Q: What surface of the target does this binder cover?

A: The target is a DUF4440 domain-containing protein from a Verrucomicrobiota bacterium. The binder, a 112-residue nanobody, covers a helical stretch and the neighbouring strand and loops, where hydrophobic and charged side chains lie close together. All structures and outcomes here are computed, not measured.

Q: These are the sequences, each numbered sequentially rather than by an antibody scheme.

Target: MTHSLQLRFAITLVVFAISPLSRGADSTMQANDEKPIRALIAAMSEAFAKLDAHAFSIVFHEDADFTNVWGMTAHGRKAIEEFHRPLLEGDGSGPIPSFKHAELKVMDTRIRFLRPDVASVDATWTQTGAVQNGHDMGVRKGLLMLIATKQGDDWGIAVMHNMDLPVTK

Starting binder: EVQLVESGGGLVQAGGSLRLSCVASGIDFEDDAGAWYRQPPGNERDWVATIWFNRLYYADSVKGRFTVSRDNAKNTLYLQMNSLEPEDTATYYCWDDRNKIWGQGTLVTVSS

This is the structural model for those sequences.
Amino acid sequence: MTHSLQLRFAITLVVFAISPLSRGADSTMQANDEKPIRALIAAMSEAFAKLDAHAFSIVFHEDADFTNVWGMTAHGRKAIEEFHRPLLEGDGSGPIPSFKHAELKVMDTRIRFLRPDVASVDATWTQTGAVQNGHDMGVRKGLLMLIATKQGDDWGIAVMHNMDLPVTK
Amino acid sequence: EVQLVESGGGLVQAGGSLRLSCVASGIDFEDDAGAWYRQPPGNERDWVATIWFNRLYYADSVKGRFTVSRDNAKNTLYLQMNSLEPEDTATYYCWDDRNKIWGQGTLVTVSS
């Protein structure tokens, strides 16, 4: 007798039921603690609040990729740091936005372990107080998706993509 | 030791073109936000163009006429200036955002 949940054809040919296939999901829940993944997300938010591009970058693995809402991709931890530095240090008087006085909130975090050492994360975010060209950018909303991987005992972000969402009104 | 050096300025007729170069030494431009500013005679320094990774930004007064670019292999920031007007007469400065440094400037004079 197998654990697999199965579908039989109308022609049902075979002598016996087959086993269920759901064991992977249960093992994933048993083996995996969401705390390290939520800690990565919290560390990102904290780095933004402290205006610390270096602290933001170390949440990522050394060879990670980050893609923003405009499809700009930073390859590697060093590039991820340099990409975020003008956002966190600038005053927003020029064309590069400033998040110096912005408030970012990450919400609705959903974590899925694809394997014991690989997790996907989907979350929404809202931001207020960003400035570009000397003007308040208003309320911004978006979706983030990231893949976290475990290397040894350490979780880190391997890939992150952001996407703008329309402000519903 | 750490410096930006602009070149390519000069006298040009209205409607002409120039390409400015900004060579960095003692630092690596790659990934830095880089910018061009200009200071017309007797006026304040005005923003012209910015390059940030693969994003290009331009002041309205130069949009469609000027192009900013970068060659990481040569550690050089460029400003291609086409359809020059007398109002473009200024000393042009290169800016590196990460190190917060200016170049010494290169003079562009556009005659009618």

The first step swaps the binder's arginine 55 to methionine. In CDR2, Arg55 rests against the target's Trp70 and Met72. How does binding shift, if at all?

A: Predicted binding shifts sharply downward, and no reliable bound arrangement emerges. Methionine keeps a long, flexible chain but lacks the charged tip, so charge or polarity may matter here, though those contacts don't explain why.

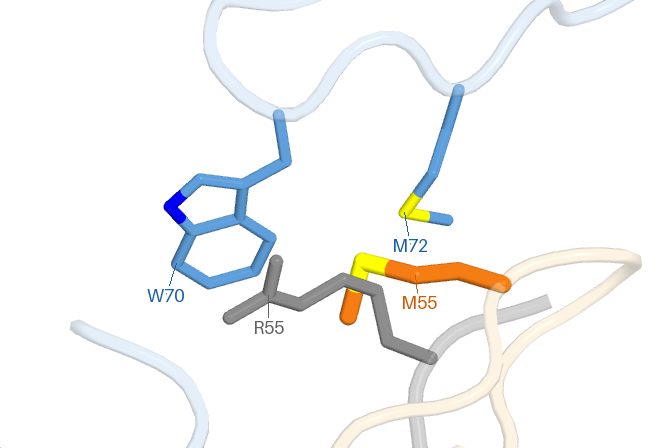
Arginine 55 to methionine, with the old side chain gray, the new one orange, and the target's Trp70 and Met72 blue. These views use one predicted model apiece and draw its polar contacts as dashes; a bond that most other predictions lack is treated as absent in the text.

Q: Also in CDR2, Phe53 touches the target's Ala74, Ala79 and Phe83. What does phenylalanine 53 to isoleucine do to the strength of the complex?

A: It is predicted to weaken it greatly, leaving the binder's placement uncertain. A flat ring probably fills the space over the two small alanines better than a shorter, branched chain can.

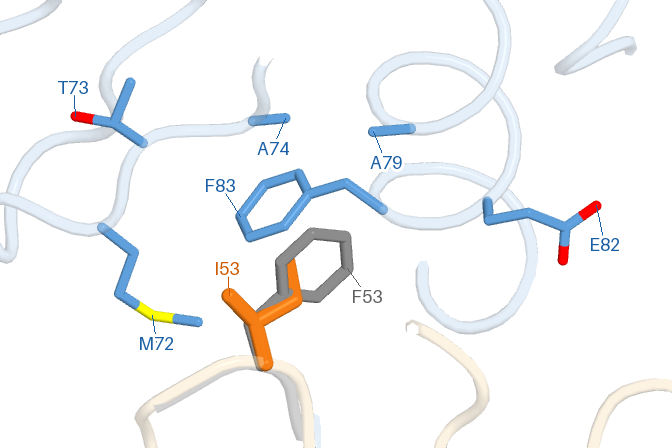
Phenylalanine 53 to isoleucine, overlaid on the earlier pose, near the target's Ala74, Ala79 and Phe83.

Q: Its neighbour Trp52 contacts the target's Trp70, Met72, Phe83, Pro86, Leu87 and Ile96. Is tryptophan 52 to lysine favourable or unfavourable?

A: Strongly unfavourable in the prediction, with no convincing docked position. The likely cost is losing a broad ring while placing a charge among hydrophobic side chains.

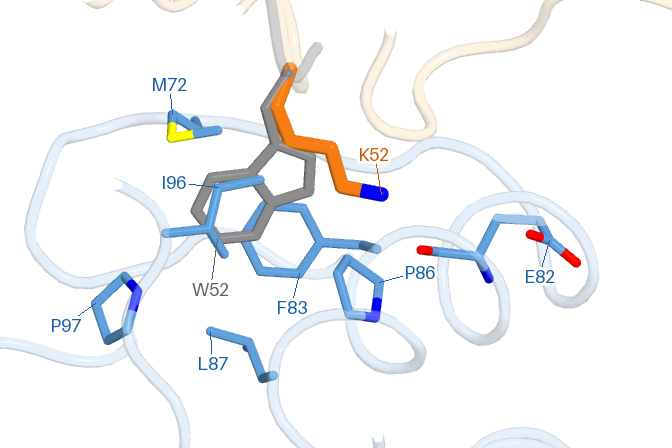
Tryptophan 52 to lysine, overlaid on the earlier pose, among the target's Met72, Phe83, Pro86, Leu87 and Ile96.

Q: The next step combines aspartate 32 to histidine, tryptophan 52 to serine, tyrosine 57 to glycine and aspartate 97 to leucine. Trp52 covers that hydrophobic patch, while Asp32 in CDR1 sits near the target's Glu82. Tyr57 in CDR2 meets the target's Pro95, and Asp97 in CDR3 grazes its Arg85 and Pro86. Which way does binding move?

A: Far downward, as modelled, and the complex has no dependable geometry. Removing two aromatic side chains plausibly strips away much of the packing, but no single swap can take the blame.

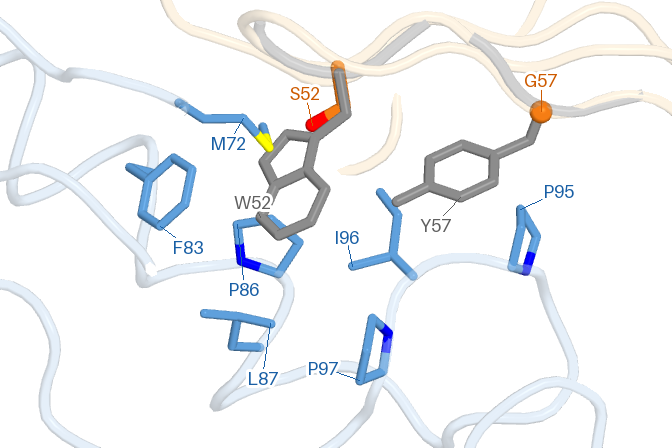
Tryptophan 52 to serine and tyrosine 57 to glycine, overlaid on the earlier pose, near the target's Met72, Phe83, Pro95 and Ile96.

Q: What does tyrosine 57 to isoleucine do to the complex, given that ring's contact with the target's Pro95?

A: Nothing notable is predicted, so the starting design remains the running best. Ile57 also lies against Pro95, suggesting that a nonaromatic hydrophobic group can supply this contact.

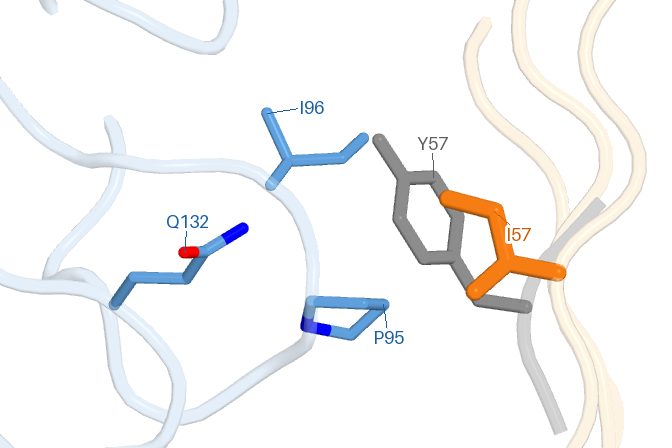
Tyrosine 57 to isoleucine beside the target's Pro95, Ile96 and Gln132.

Q: Back at the target's hydrophobic patch around Phe83, is the binder's tryptophan 52 to phenylalanine favourable or unfavourable?

A: Neither; it looks neutral in the model and isn't kept. Phe52 retains the target's Met72, Phe83, Pro86 and Ile96 but loses Trp70 and Leu87. The binder's Thr50 also leaves the target's Ile96, and its Lys100 loses a salt bridge to the target's Glu89. A smaller aromatic ring apparently covers enough of the patch.

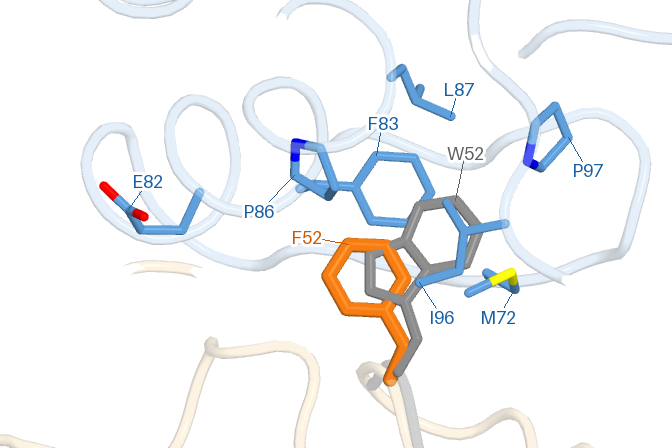
Tryptophan 52 to phenylalanine among the target's Met72, Phe83, Pro86, Leu87 and Ile96.

Q: The binder's Tyr57 still leans on the target's Pro95. Can you tell me how binding shifts with tyrosine 57 to phenylalanine?

A: Predicted binding shifts upward, and this becomes the running best. Phe57 keeps Pro95 and adds the target's Trp70. Without its hydroxyl, the ring may settle more easily between these nonpolar neighbours.

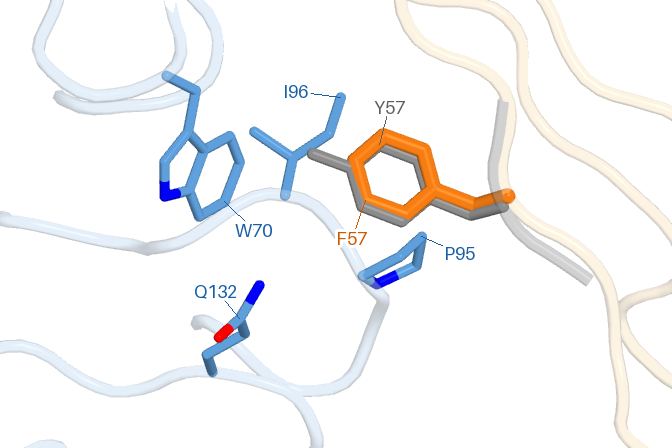
Tyrosine 57 to phenylalanine beside the target's Trp70, Pro95 and Ile96.

Q: Now come aspartate 28 to glycine, aspartate 31 to asparagine, asparagine 54 to tyrosine and phenylalanine 57 to tyrosine. In CDR1, Asp28 has no lasting contact and Asp31 touches the target's Ala79 and Glu82. In CDR2, Asn54 brushes the target's Gly71 and Met72, and Phe57 meets its Trp70 and Pro95. What happens to the complex's strength?

A: It is expected to fall steeply, and the binder cannot be placed with confidence. Restoring Tyr57 may undo the previous gain, and Tyr54 may be too bulky, but the effects can't be separated.

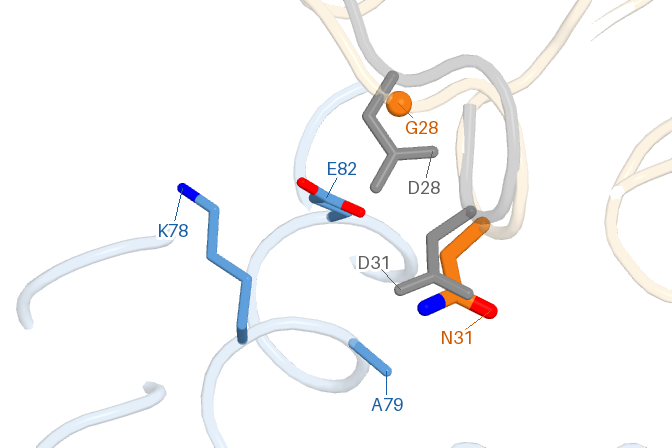
Aspartate 31 to asparagine and aspartate 28 to glycine, with the target's Lys78, Ala79 and Glu82.

Q: Take aspartate 31 to leucine alone, where the binder touches the target's Ala79 and Glu82. Favourable or unfavourable?

A: Neither, by the prediction, and the running best stands. Leu31 holds both contacts and reaches the target's Lys78, but extra packing on this charged stretch of helix seems to be worth little.

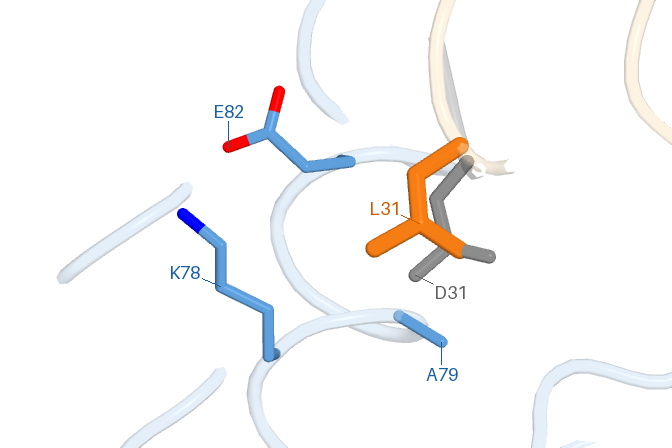
Aspartate 31 to leucine beside the target's Lys78, Ala79 and Glu82.

Q: The binder's Asn54 skims the target's Gly71 and Met72. Does binding shift with asparagine 54 to glutamine?

A: Computed binding shifts far upward, giving a new running best. Gln54 nestles against the target's Thr73 and hydrogen-bonds to both its backbone and its side chain. The binder's Trp52 also gains a hydrogen bond to the backbone of the target's Phe83, and its Phe53 now touches the target's Glu82. One extra methylene probably brings the amide within reach of the strand.

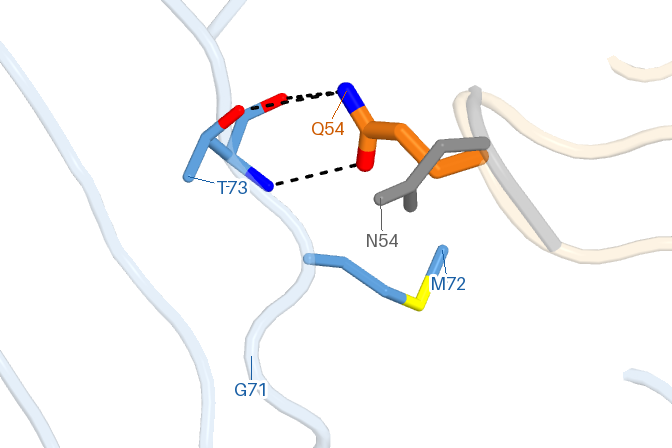
Asparagine 54 to glutamine beside the target's Gly71, Met72 and Thr73.

Q: With Gln54 and Phe57 in place, the binder's Asp31 still meets the target's Ala79 and Glu82. What does aspartate 31 to leucine do now?

A: Nothing notable to the modelled strength, so it isn't carried forward. Leu31 again adds the target's Lys78, a contact that appears to matter little by itself.

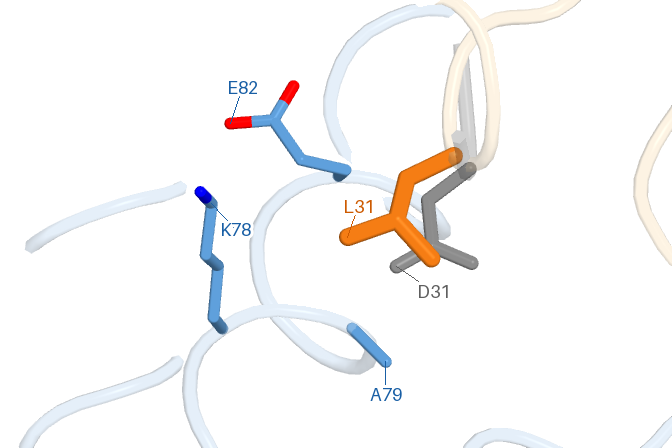
Aspartate 31 to leucine, with the target's Lys78, Ala79 and Glu82.

Q: The binder's Arg55 lies along the target's Trp70 and Met72. Is arginine 55 to lysine favourable or unfavourable?

A: It is predicted to be neutral, leaving the running best unchanged. Lys55 keeps Met72 but not Trp70. Since methionine fares so much worse, a long chain with a positive tip may be what counts.

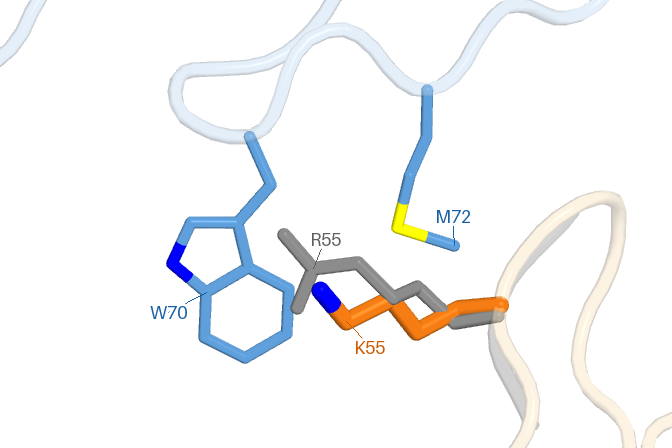
Arginine 55 to lysine beside the target's Trp70 and Met72.

Q: This step joins aspartate 31 to leucine, aspartate 32 to valine, alanine 33 to valine and arginine 55 to lysine. In CDR1, Asp31 touches the target's Ala79 and Glu82, Asp32 sits near that glutamate, and Ala33 hardly reaches the target's Pro86 and Ile96. Arg55 contacts the target's Trp70 and Met72. How does binding shift?

A: Upward in the prediction, and all four swaps enter the running best. Leu31 adds the target's Lys78, Val33 presses against its Pro86 and Ile96, and Lys55 touches both its Trp70 and Met72. Val32 has no stable contact. The binder's Thr50 loses the target's Ile96, and the bridge from its Lys100 to the target's Glu89 goes too.

The swaps at 31 and 55 look neutral singly, so the gain may come from less repulsion near Glu82, fuller packing at 33, or the combination.

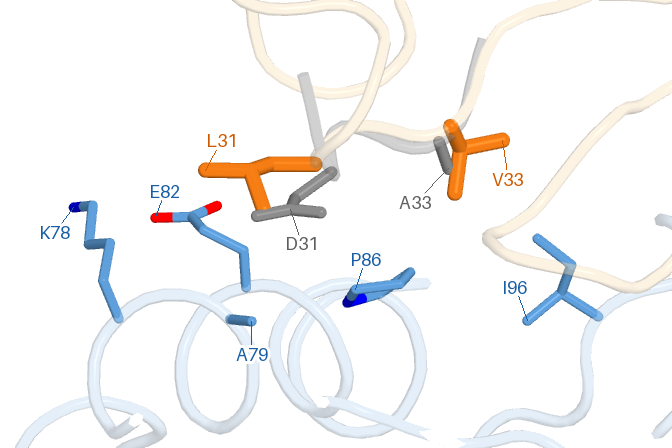
Aspartate 31 to leucine and alanine 33 to valine, with the target's Lys78, Ala79, Glu82, Pro86 and Ile96.

Q: The binder's Asp28 has no regular partner on the target. What does aspartate 28 to glutamate do to the complex?

A: Its expected strength hardly changes, and the swap is left behind. Glu28 forms a salt bridge with the target's Lys78, but competition from water may cancel the benefit.

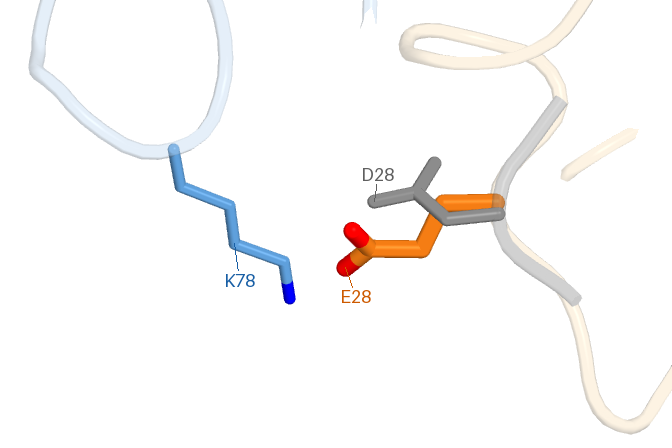
Aspartate 28 to glutamate beside the target's Lys78.

Q: The binder's Val33 sits against the target's Pro86 and Ile96. Is valine 33 to alanine favourable or unfavourable?

A: Neither, as computed, so Val33 stays. Ala33 only brushes Ile96, and the binder's Trp52 loses the target's Trp70. Valine's packing therefore seems dispensable. That hints that removing the binder's Asp32 helps in the earlier combination, though no step isolates it.

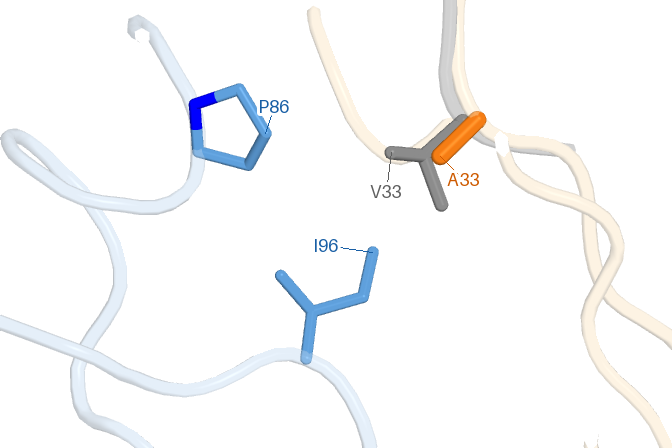
Valine 33 to alanine beside the target's Pro86 and Ile96.

Q: Consider leucine 31 to isoleucine, tryptophan 52 to lysine, glutamine 54 to tyrosine and lysine 55 to glycine. Leu31 touches the target's Lys78, Ala79 and Glu82, and Trp52 covers its hydrophobic patch. Gln54 bonds to the target's Thr73, and Lys55 meets its Trp70 and Met72. Where does binding go?

A: Sharply downward in the prediction, with no trustworthy placement. Lys52 is badly tolerated alone in the starting design and could suffice to explain this, though losing the amide at 54 and the charge at 55 may contribute.

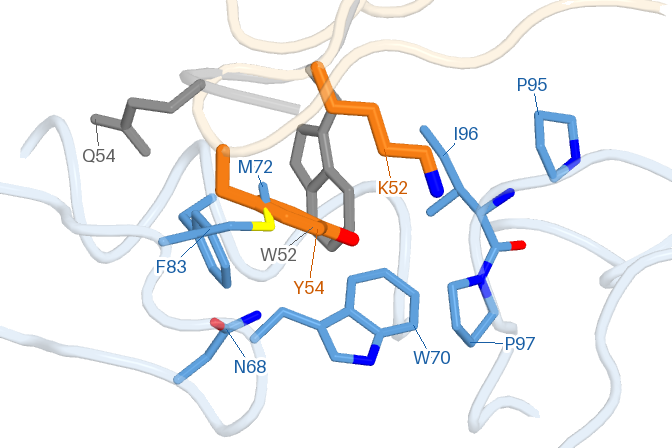
Tryptophan 52 to lysine and glutamine 54 to tyrosine, overlaid on the earlier pose, near the target's Trp70, Met72, Phe83 and Ile96.

Q: Which design comes out best overall?

A: The one carrying Leu31, Val32, Val33, Gln54, Lys55 and Phe57. It is predicted to bind far better than the start, with a confidently modelled interface.

Final binder: EVQLVESGGGLVQAGGSLRLSCVASGIDFELVVGAWYRQPPGNERDWVATIWFQKLFYADSVKGRFTVSRDNAKNTLYLQMNSLEPEDTATYYCWDDRNKIWGQGTLVTVSS

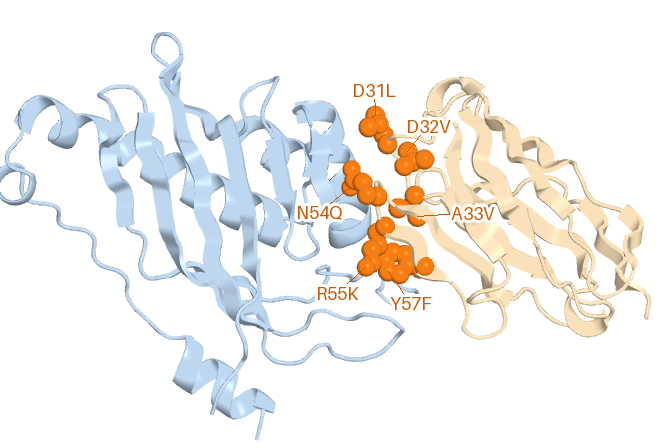
The whole final complex, with the target pale blue, the binder pale orange, and side chains that differ from the start as orange spheres.

Q: So what does this target want from a binder?

A: The predictions favour an interface carried by CDR2. Position 52 suits an aromatic ring, tryptophan or phenylalanine, over the target's Met72, Phe83, Pro86 and Ile96, with the binder's Phe53 alongside. Glutamine at 54 reaches the target's Thr73 for hydrogen bonds. Position 55 suits arginine or lysine, and at 57 phenylalanine does better than tyrosine or isoleucine, spanning the target's Trp70 and Pro95.

Around that core, the binder's Trp47 and Thr50 touch the target's Pro95 and its Arg98 pairs with the target's Glu82, though no step tests their importance. Nonpolar residues at binder positions 31 to 33 are favoured as part of a combination, while added contacts with the target's Lys78 bring little alone. The predictions argue against lysine at 52, isoleucine at 53, methionine at 55, and combinations that remove several CDR2 contacts at once.